Student: The target is 4-hydroxybenzoyl-CoA thioesterase from Micrococcaceae: MARIVVDVPMRWGDMDAYGHINNVNSVRLMEEARVHALGVPGGTGREGVPAPATFLNDVSPSTQVLVVDHRVRYLSPLEYRNVPVRVEVWIANIKAASFDVCYEFFDPVENTLCIKASTTLAFFSTETQRLLRISSDEKRRMERFSGPPVFGERKSS

The starting binder is a nanobody: QVQLQESGGGLVQAGGSLRLSCTTSGFTFSTYQLSWFRQAPGEEREFVGAISWSGGRTDYADSVKGRFTISRDNAKNTFYLQMNSLKTEDTAVYYCAKPRYSIIAKEADFFDYWGQGTQVTVSS

Predicted complex (target, then binder):
Amino acid sequence: MARIVVDVPMRWGDMDAYGHINNVNSVRLMEEARVHALGVPGGTGREGVPAPATFLNDVSPSTQVLVVDHRVRYLSPLEYRNVPVRVEVWIANIKAASFDVCYEFFDPVENTLCIKASTTLAFFSTETQRLLRISSDEKRRMERFSGPPVFGERKSS
Amino acid sequence: QVQLQESGGGLVQAGGSLRLSCTTSGFTFSTYQLSWFRQAPGEEREFVGAISWSGGRTDYADSVKGRFTISRDNAKNTFYLQMNSLKTEDTAVYYCAKPRYSIIAKEADFFDYWGQGTQVTVSS
Repeated sequence: MARIVVDVPMRWGDMDAYGHINNVNSVRLMEEARVHALGVPGGTGREGVPAPATFLNDVSPSTQVLVVDHRVRYLSPLEYRNVPVRVEVWIANIKAASFDVCYEFFDPVENTLCIKASTTLAFFSTETQRLLRISSDEKRRMERFSGPPVFGERKSS
Repeated sequence: QVQLQESGGGLVQAGGSLRLSCTTSGFTFSTYQLSWFRQAPGEEREFVGAISWSGGRTDYADSVKGRFTISRDNAKNTFYLQMNSLKTEDTAVYYCAKPRYSIIAKEADFFDYWGQGTQVTVSS
């Protein structure tokens, strides 16, 4: 099982009035982190460098990757450093039609854990207007990068 | 060209010590987790330990915890395996390894670049 480590550029304009990366912009950073780690979704731009895990690149142009849910826990402020933030990215809770992307954000100077987060993703066909099942091959590839959920196993839903 | 070269292997009596070095080139050394593996004859490569890109986190196989220490020198593009209290079951070819991408992993199939290996033989 593996975690992918990506460096995501921060922007000076992402700061709030208190001098820290704005909580709203944490979701933008999550998006960048998962695209860097899991690939540019098919039909949405052109990669300059291959992603370490290519789950998103192989989707057809008629397939959308939907964000179903985000969860974010702020453990300490994420400070703007004029260097990229380090994000560890992995997979959890692989289901028939969805999976979770897990994130841990680290201050790139102090190496301290600042943010824990997760995103639930699903695949949607614009042609059939239905969710798509994750294939056996896709699940097998995801399992190589799977690990414990970042917030622990859920007992209540 | 990514290159990894191990050195420092040899014959040593049980209870003795050795220090292995892995000299690297062809990549930005400071951005990667680097790992040591070993392989005894007829066995698969076994994870020995890893050191994070910053040097602040280390991880070891249970069989070597407390006896082996990994360190890195980013200025010299080199990382080390200090092996103390050696046992006959530590006899193996030792490899340093690097993944293609920055990945935190213990399984050998995530590693794309390997050194030639250095033999460590522990006699009783």

Where does it sit?

Tutor: On the target's N-terminal stretch, Met1 to Val5, and nearby strand residues Arg86 and Glu88, flanked by loops at Pro50 and Asn111 and a helix bearing Arg144 and Phe145. Numbering is sequential along each chain, with no antibody scheme. All structures and binding effects here are computed, not measured in a laboratory.

Student: Does A105V reduce the binder's affinity for the target?

Tutor: Yes, predicted affinity drops sharply. The binder's Ala105, in CDR3, only grazes target Met1 and Ala2, yet with valine the mutant has no reliable pose. There may be too little room for a branched side chain. The starting nanobody remains the working design, which changes only when a mutant beats it.

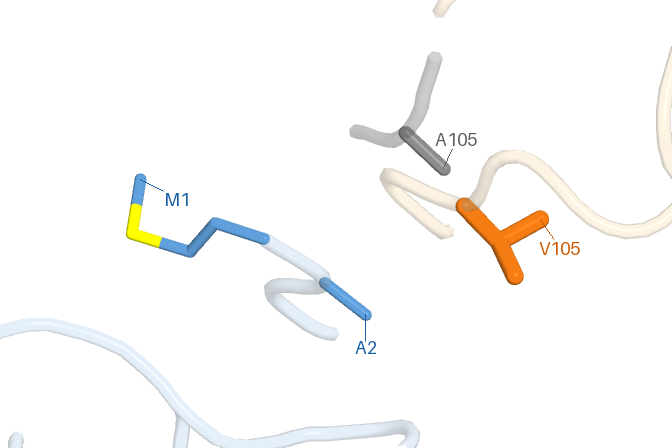
A105V near target Met1 and Ala2, with the old side chain gray, the new one orange and target residues blue. Throughout, dashed lines are the polar contacts of just the one model drawn; the description keeps to bonds found in a majority of the models.

Student: Tell me plainly whether W53R helps or harms binding.

Tutor: Neither, really, in the predictions. Trp53 in the binder's CDR2 rests against target Arg86 and Asn111. Arginine gains a salt bridge to target Asp7 but lies against the likewise positive Arg86, so attraction and repulsion may cancel. Tryptophan stays.

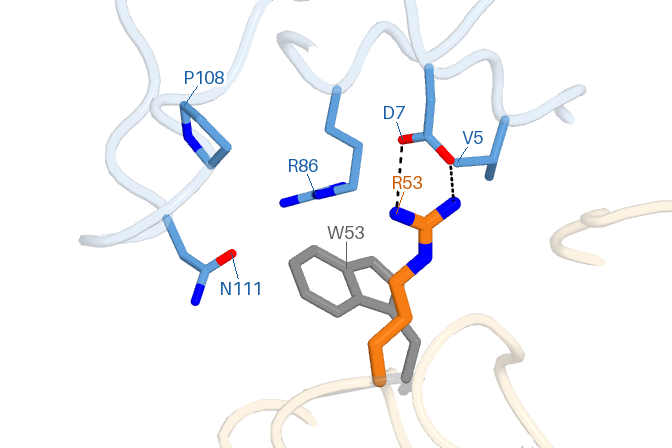
W53R with target Asp7, Arg86 and Asn111.

Student: Say whether F110V hurts or helps binding.

Tutor: It hurts predicted binding badly. The binder's Phe110, in CDR3, nestles against target Ala2, Arg144 and Phe145, and the mutant cannot be placed with confidence. Valine is probably too short to span the N-terminus and helix as the ring does.

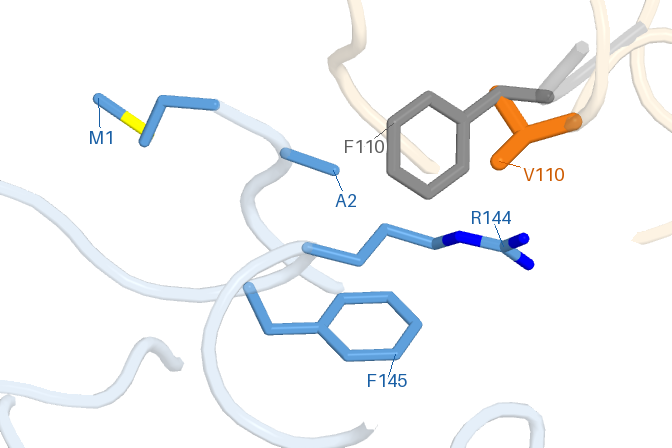
F110V with target Ala2, Arg144 and Phe145.

Student: Does the R57Q mutant hold on more tightly?

Tutor: Seemingly not; its modelled grip loosens. Arg57 in the binder's CDR2 forms a salt bridge with target Glu88. Neutral glutamine cannot supply that charge pairing, which may be why the pose becomes uncertain.

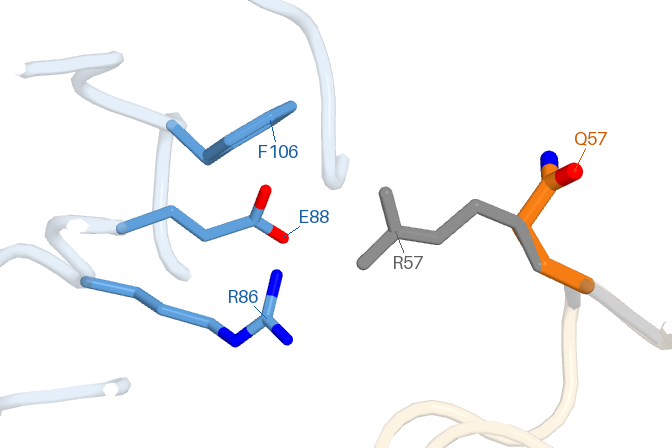
R57Q laid onto the earlier design's pose, with target Arg86, Glu88 and Phe106.

Student: Does S102D reduce affinity?

Tutor: No, computed affinity seems steady. The binder's Ser102, in CDR3, shares a backbone hydrogen bond with target Val5. Aspartate keeps this main-chain bond and adds some contact with Val5, but without a clear gain, so serine stays.

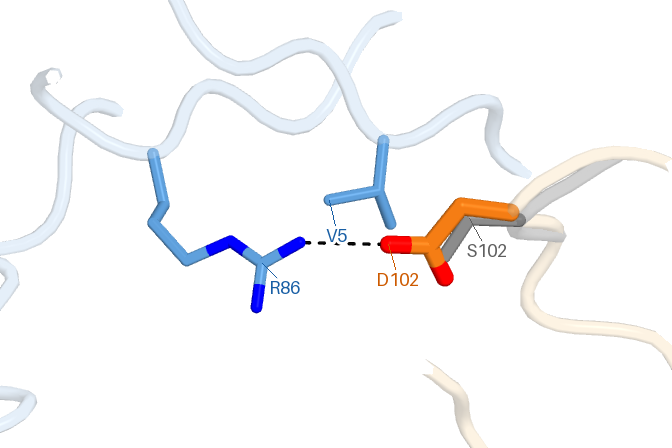
S102D with target Val5 and Arg86.

Student: Does A105P+D109P+F110N help or harm?

Tutor: It harms predicted binding severely, leaving no dependable pose. These CDR3 replacements remove the binder's Asp109 salt bridge to target Arg144 and its Phe110 ring, while two prolines constrain the loop. The blame cannot be divided among them.

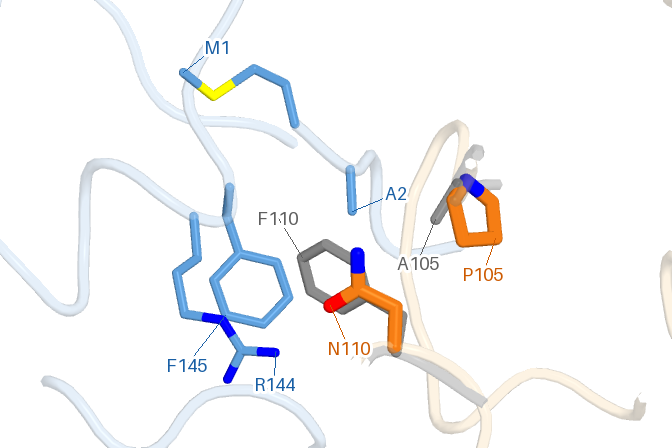
F110N and A105P laid onto the earlier design's pose, with target Ala2, Arg144 and Phe145.

Student: Say whether R100E hurts or helps.

Tutor: It hurts modelled binding, and the placement becomes doubtful. The binder's Arg100, in CDR3, has no lasting contact with the target, so contacts don't explain this. Reversing the charge might disturb the loop's shape.

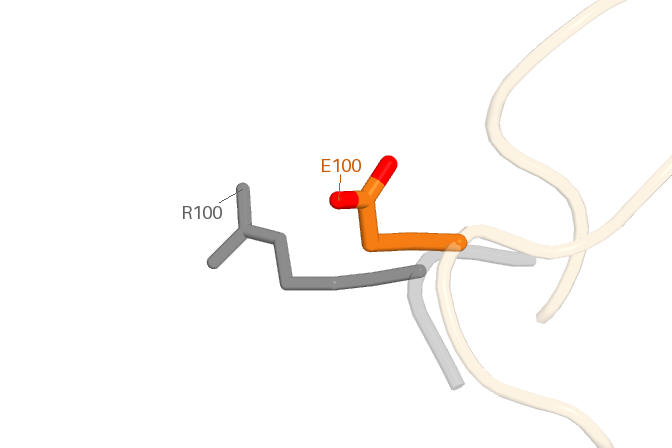
R100E, with no target residue close enough to draw.

Student: Does the A105M mutant grip the target more tightly?

Tutor: Seemingly not; its predicted grip is far looser. Alanine's light touch on target Met1 and Ala2 gives way to an unsettled pose. Flexible, unbranched methionine fares poorly just as valine does, suggesting that the trouble is size.

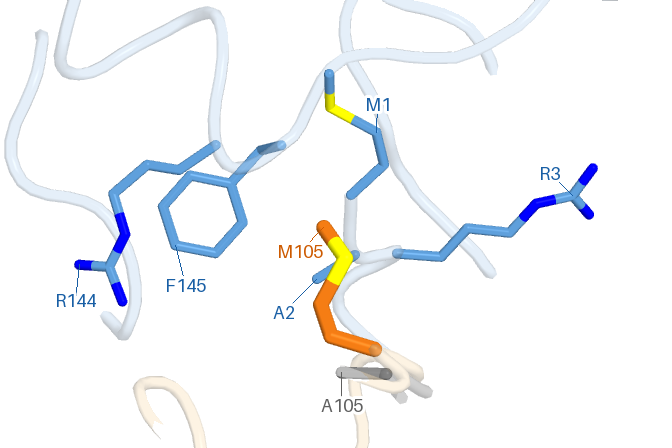
A105M laid onto the earlier design's pose, with target Met1, Ala2 and Phe145.

Student: Does S102P lower affinity?

Tutor: Yes, affinity is predicted to fall, and no clear pose emerges. Proline lacks an amide hydrogen and restricts the main chain, so it probably disrupts the backbone pairing with target Val5 that serine and aspartate both allow.

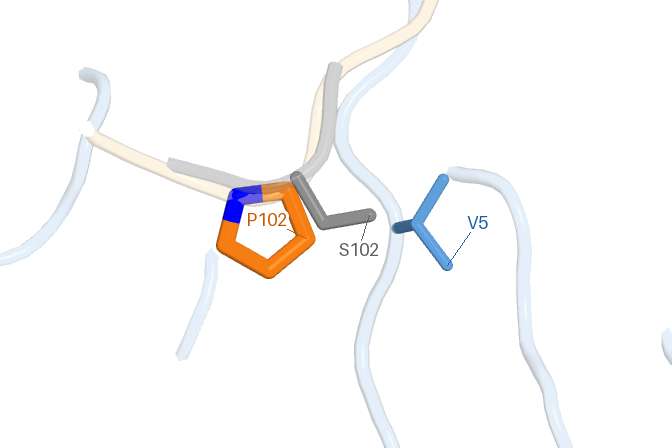
S102P with target Val5.

Student: Tell me plainly whether S54L+Y101F+A105W helps or harms.

Tutor: It greatly harms computed binding. In the working design, binder Ser54 in CDR2 touches target Asn111, and binder Tyr101 in CDR3 lies against target Pro50 and Pro52. The mutant has no trustworthy placement. Bulky tryptophan at binder position 105 is a natural suspect, but none of the three is tested alone.

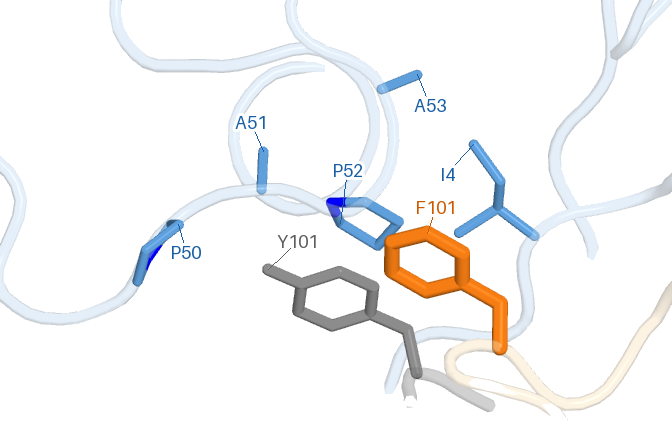
Y101F laid onto the earlier design's pose, with target Pro50, Ala51 and Pro52.

Student: Does S54R hurt or help?

Tutor: It is predicted to hurt. The binder's small Ser54 fits against target Asn111, whereas arginine leaves the pose unresolved. A long, charged side chain may be hard to accommodate beside that target loop.

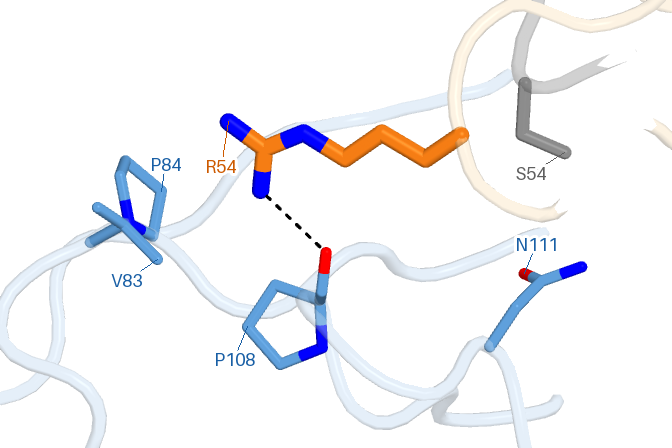
S54R with target Pro84, Pro108 and Asn111.

Student: Does the I104R mutant hold on more tightly?

Tutor: Seemingly not; its expected grip weakens. The binder's Ile104, in CDR3, pairs its backbone with target Arg3 and leans on target Val5 and Glu88. Arginine yields no convincing pose, perhaps because it gives up hydrophobic packing and brings positive charge near Arg3.

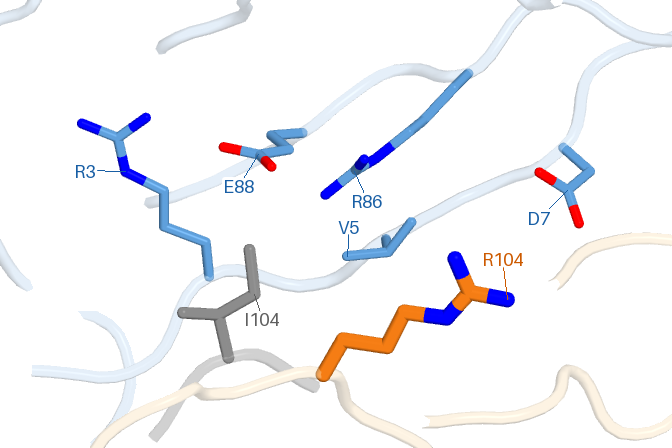
I104R with target Arg3, Val5 and Glu88.

Student: Does T31D+S52D+I103L reduce affinity?

Tutor: No, predicted affinity increases, and this becomes the working design. In the binder's CDR3, Ile103 only brushes target Arg3, while Leu103 settles against the hydrophobic target Ile4. In CDR2, Asp52 hydrogen-bonds to target Asn111, where serine has no regular partner. Position 31 in CDR1 makes no consistent contact with either side chain. Both new contacts could contribute, but no replacement can be credited alone.

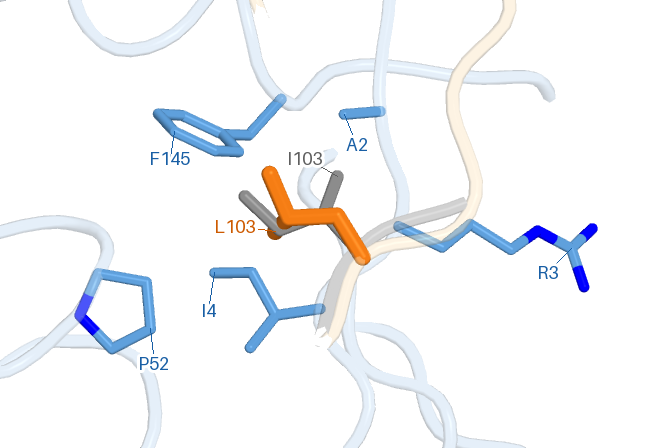
I103L with target Arg3, Ile4 and Pro52.

Student: Plainly, does W53R+S102D+A105P help or harm?

Tutor: It harms predicted binding heavily. In the working design, binder Trp53, Ser102 and Ala105 meet target Arg86, Val5 and Ala2 respectively, but the mutant cannot be positioned reliably. The first two replacements are each neutral in the starting nanobody, which points toward the proline, though a combined effect remains possible.

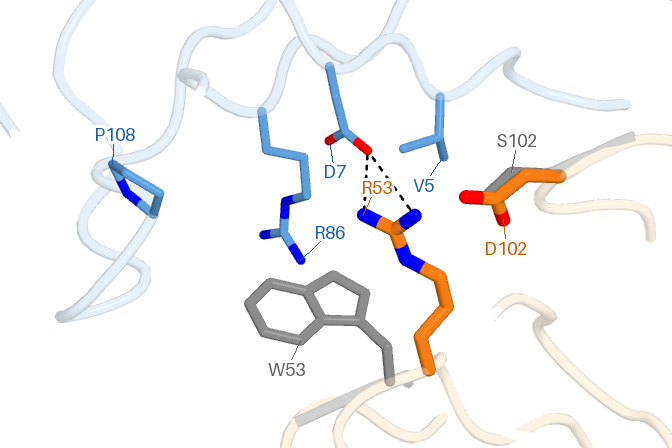
W53R and S102D with target Val5, Asp7 and Arg86.

Student: Say whether S102I hurts or helps.

Tutor: It helps modelled binding and joins the working design. Isoleucine keeps serine's backbone bond to target Val5 and adds nonpolar packing against it. Its branch at the beta carbon favors an extended backbone, which may suit this strand pairing. Elsewhere, binder Asp31 gains a salt bridge and a backbone hydrogen bond to target Arg86.

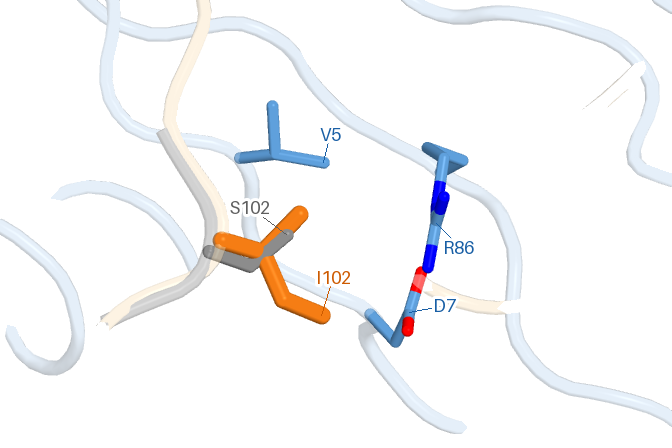
S102I with target Val5, Asp7 and Arg86.

Student: Does the Q33R mutant hold the target more tightly?

Tutor: Seemingly yes, by prediction, so it becomes the working design. The contacts don't say why. Neither glutamine nor arginine at this CDR1 position steadily touches the target, and the binder loses both the Asp31 salt bridge to target Arg86 and a Ser54 hydrogen bond to target Asn111.

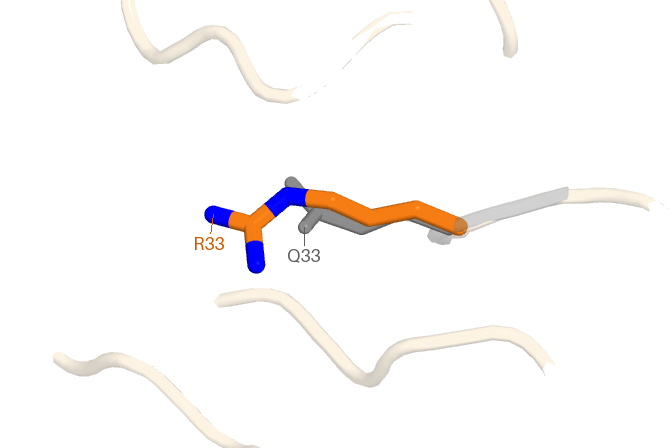
Q33R, with no target residue near enough to draw.

Student: Does I102L reduce affinity?

Tutor: Yes, computed affinity falls steeply. Leucine retains both the backbone bond and the packing with target Val5. Binder Trp53 and Ser54 gain hydrogen bonds to target Asn111, while binder Tyr101 loses one to the backbone of target Pro50. Moving the side chain's branch may shift how the nanobody sits, so hydrophobicity alone seems insufficient.

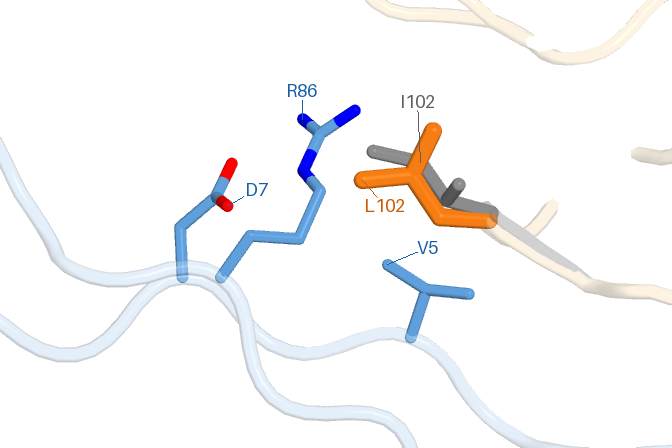
I102L with target Val5, Asp7 and Arg86.

Student: Tell me whether I102N helps or harms.

Tutor: It strongly harms predicted binding, so isoleucine stays. The backbone bond and contact with target Val5 persist, leaving the drop unexplained by contacts alone. Asparagine is polar and lacks a beta branch, so it may match this strand less well.

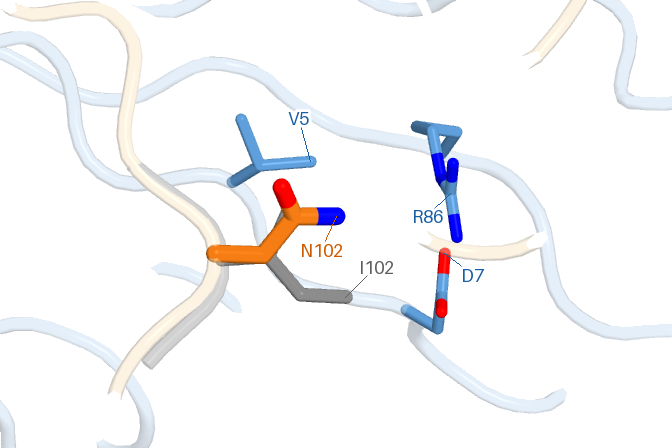
I102N with target Val5, Asp7 and Arg86.

Student: Which design comes out best overall?

Tutor: The one carrying T31D+Q33R+S52D+S102I+I103L, which has a confidently modelled interface and is predicted to bind far better than the start: QVQLQESGGGLVQAGGSLRLSCTTSGFTFSDYRLSWFRQAPGEEREFVGAIDWSGGRTDYADSVKGRFTISRDNAKNTFYLQMNSLKTEDTAVYYCAKPRYILIAKEADFFDYWGQGTQVTVSS

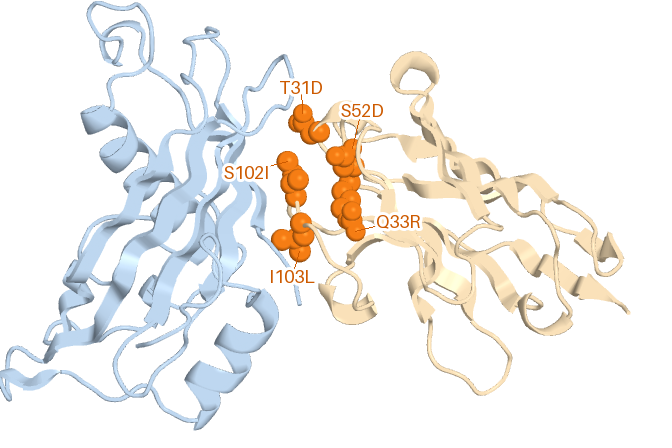
The whole final complex, with the target pale blue, the binder pale orange and side chains that differ from the start as orange spheres.

Student: What does this target want from a binder?

Tutor: The predictions favor a CDR3 that runs along the target's N-terminal stretch, with binder Ile102 and Ile104 pairing their backbones with target Val5 and Arg3. Isoleucine is the best residue tried at 102, and between them Leu103 covers target Ile4. They also favor a small Ala105 against target Ala2, and an aromatic Phe110 reaching target Ala2, Arg144 and Phe145. Binder Tyr101 lies along target Pro50 to Pro52, and binder Trp53 rests on target Val5 and Arg86, though arginine is tolerated at 53 in the starting nanobody.

Around that core, the predicted interface pairs opposite charges: binder Arg57 with target Glu88, and binder Glu107 and Asp109 with target Arg144. Arginine is also preferred at binder positions 33 and 100, for reasons the contacts don't reveal.

In the binder, the predictions argue against enlarging Ala105, shrinking Phe110, neutralizing Arg57, reversing the charge at 100, placing arginine at 54 or 104, and using proline, leucine or asparagine at 102.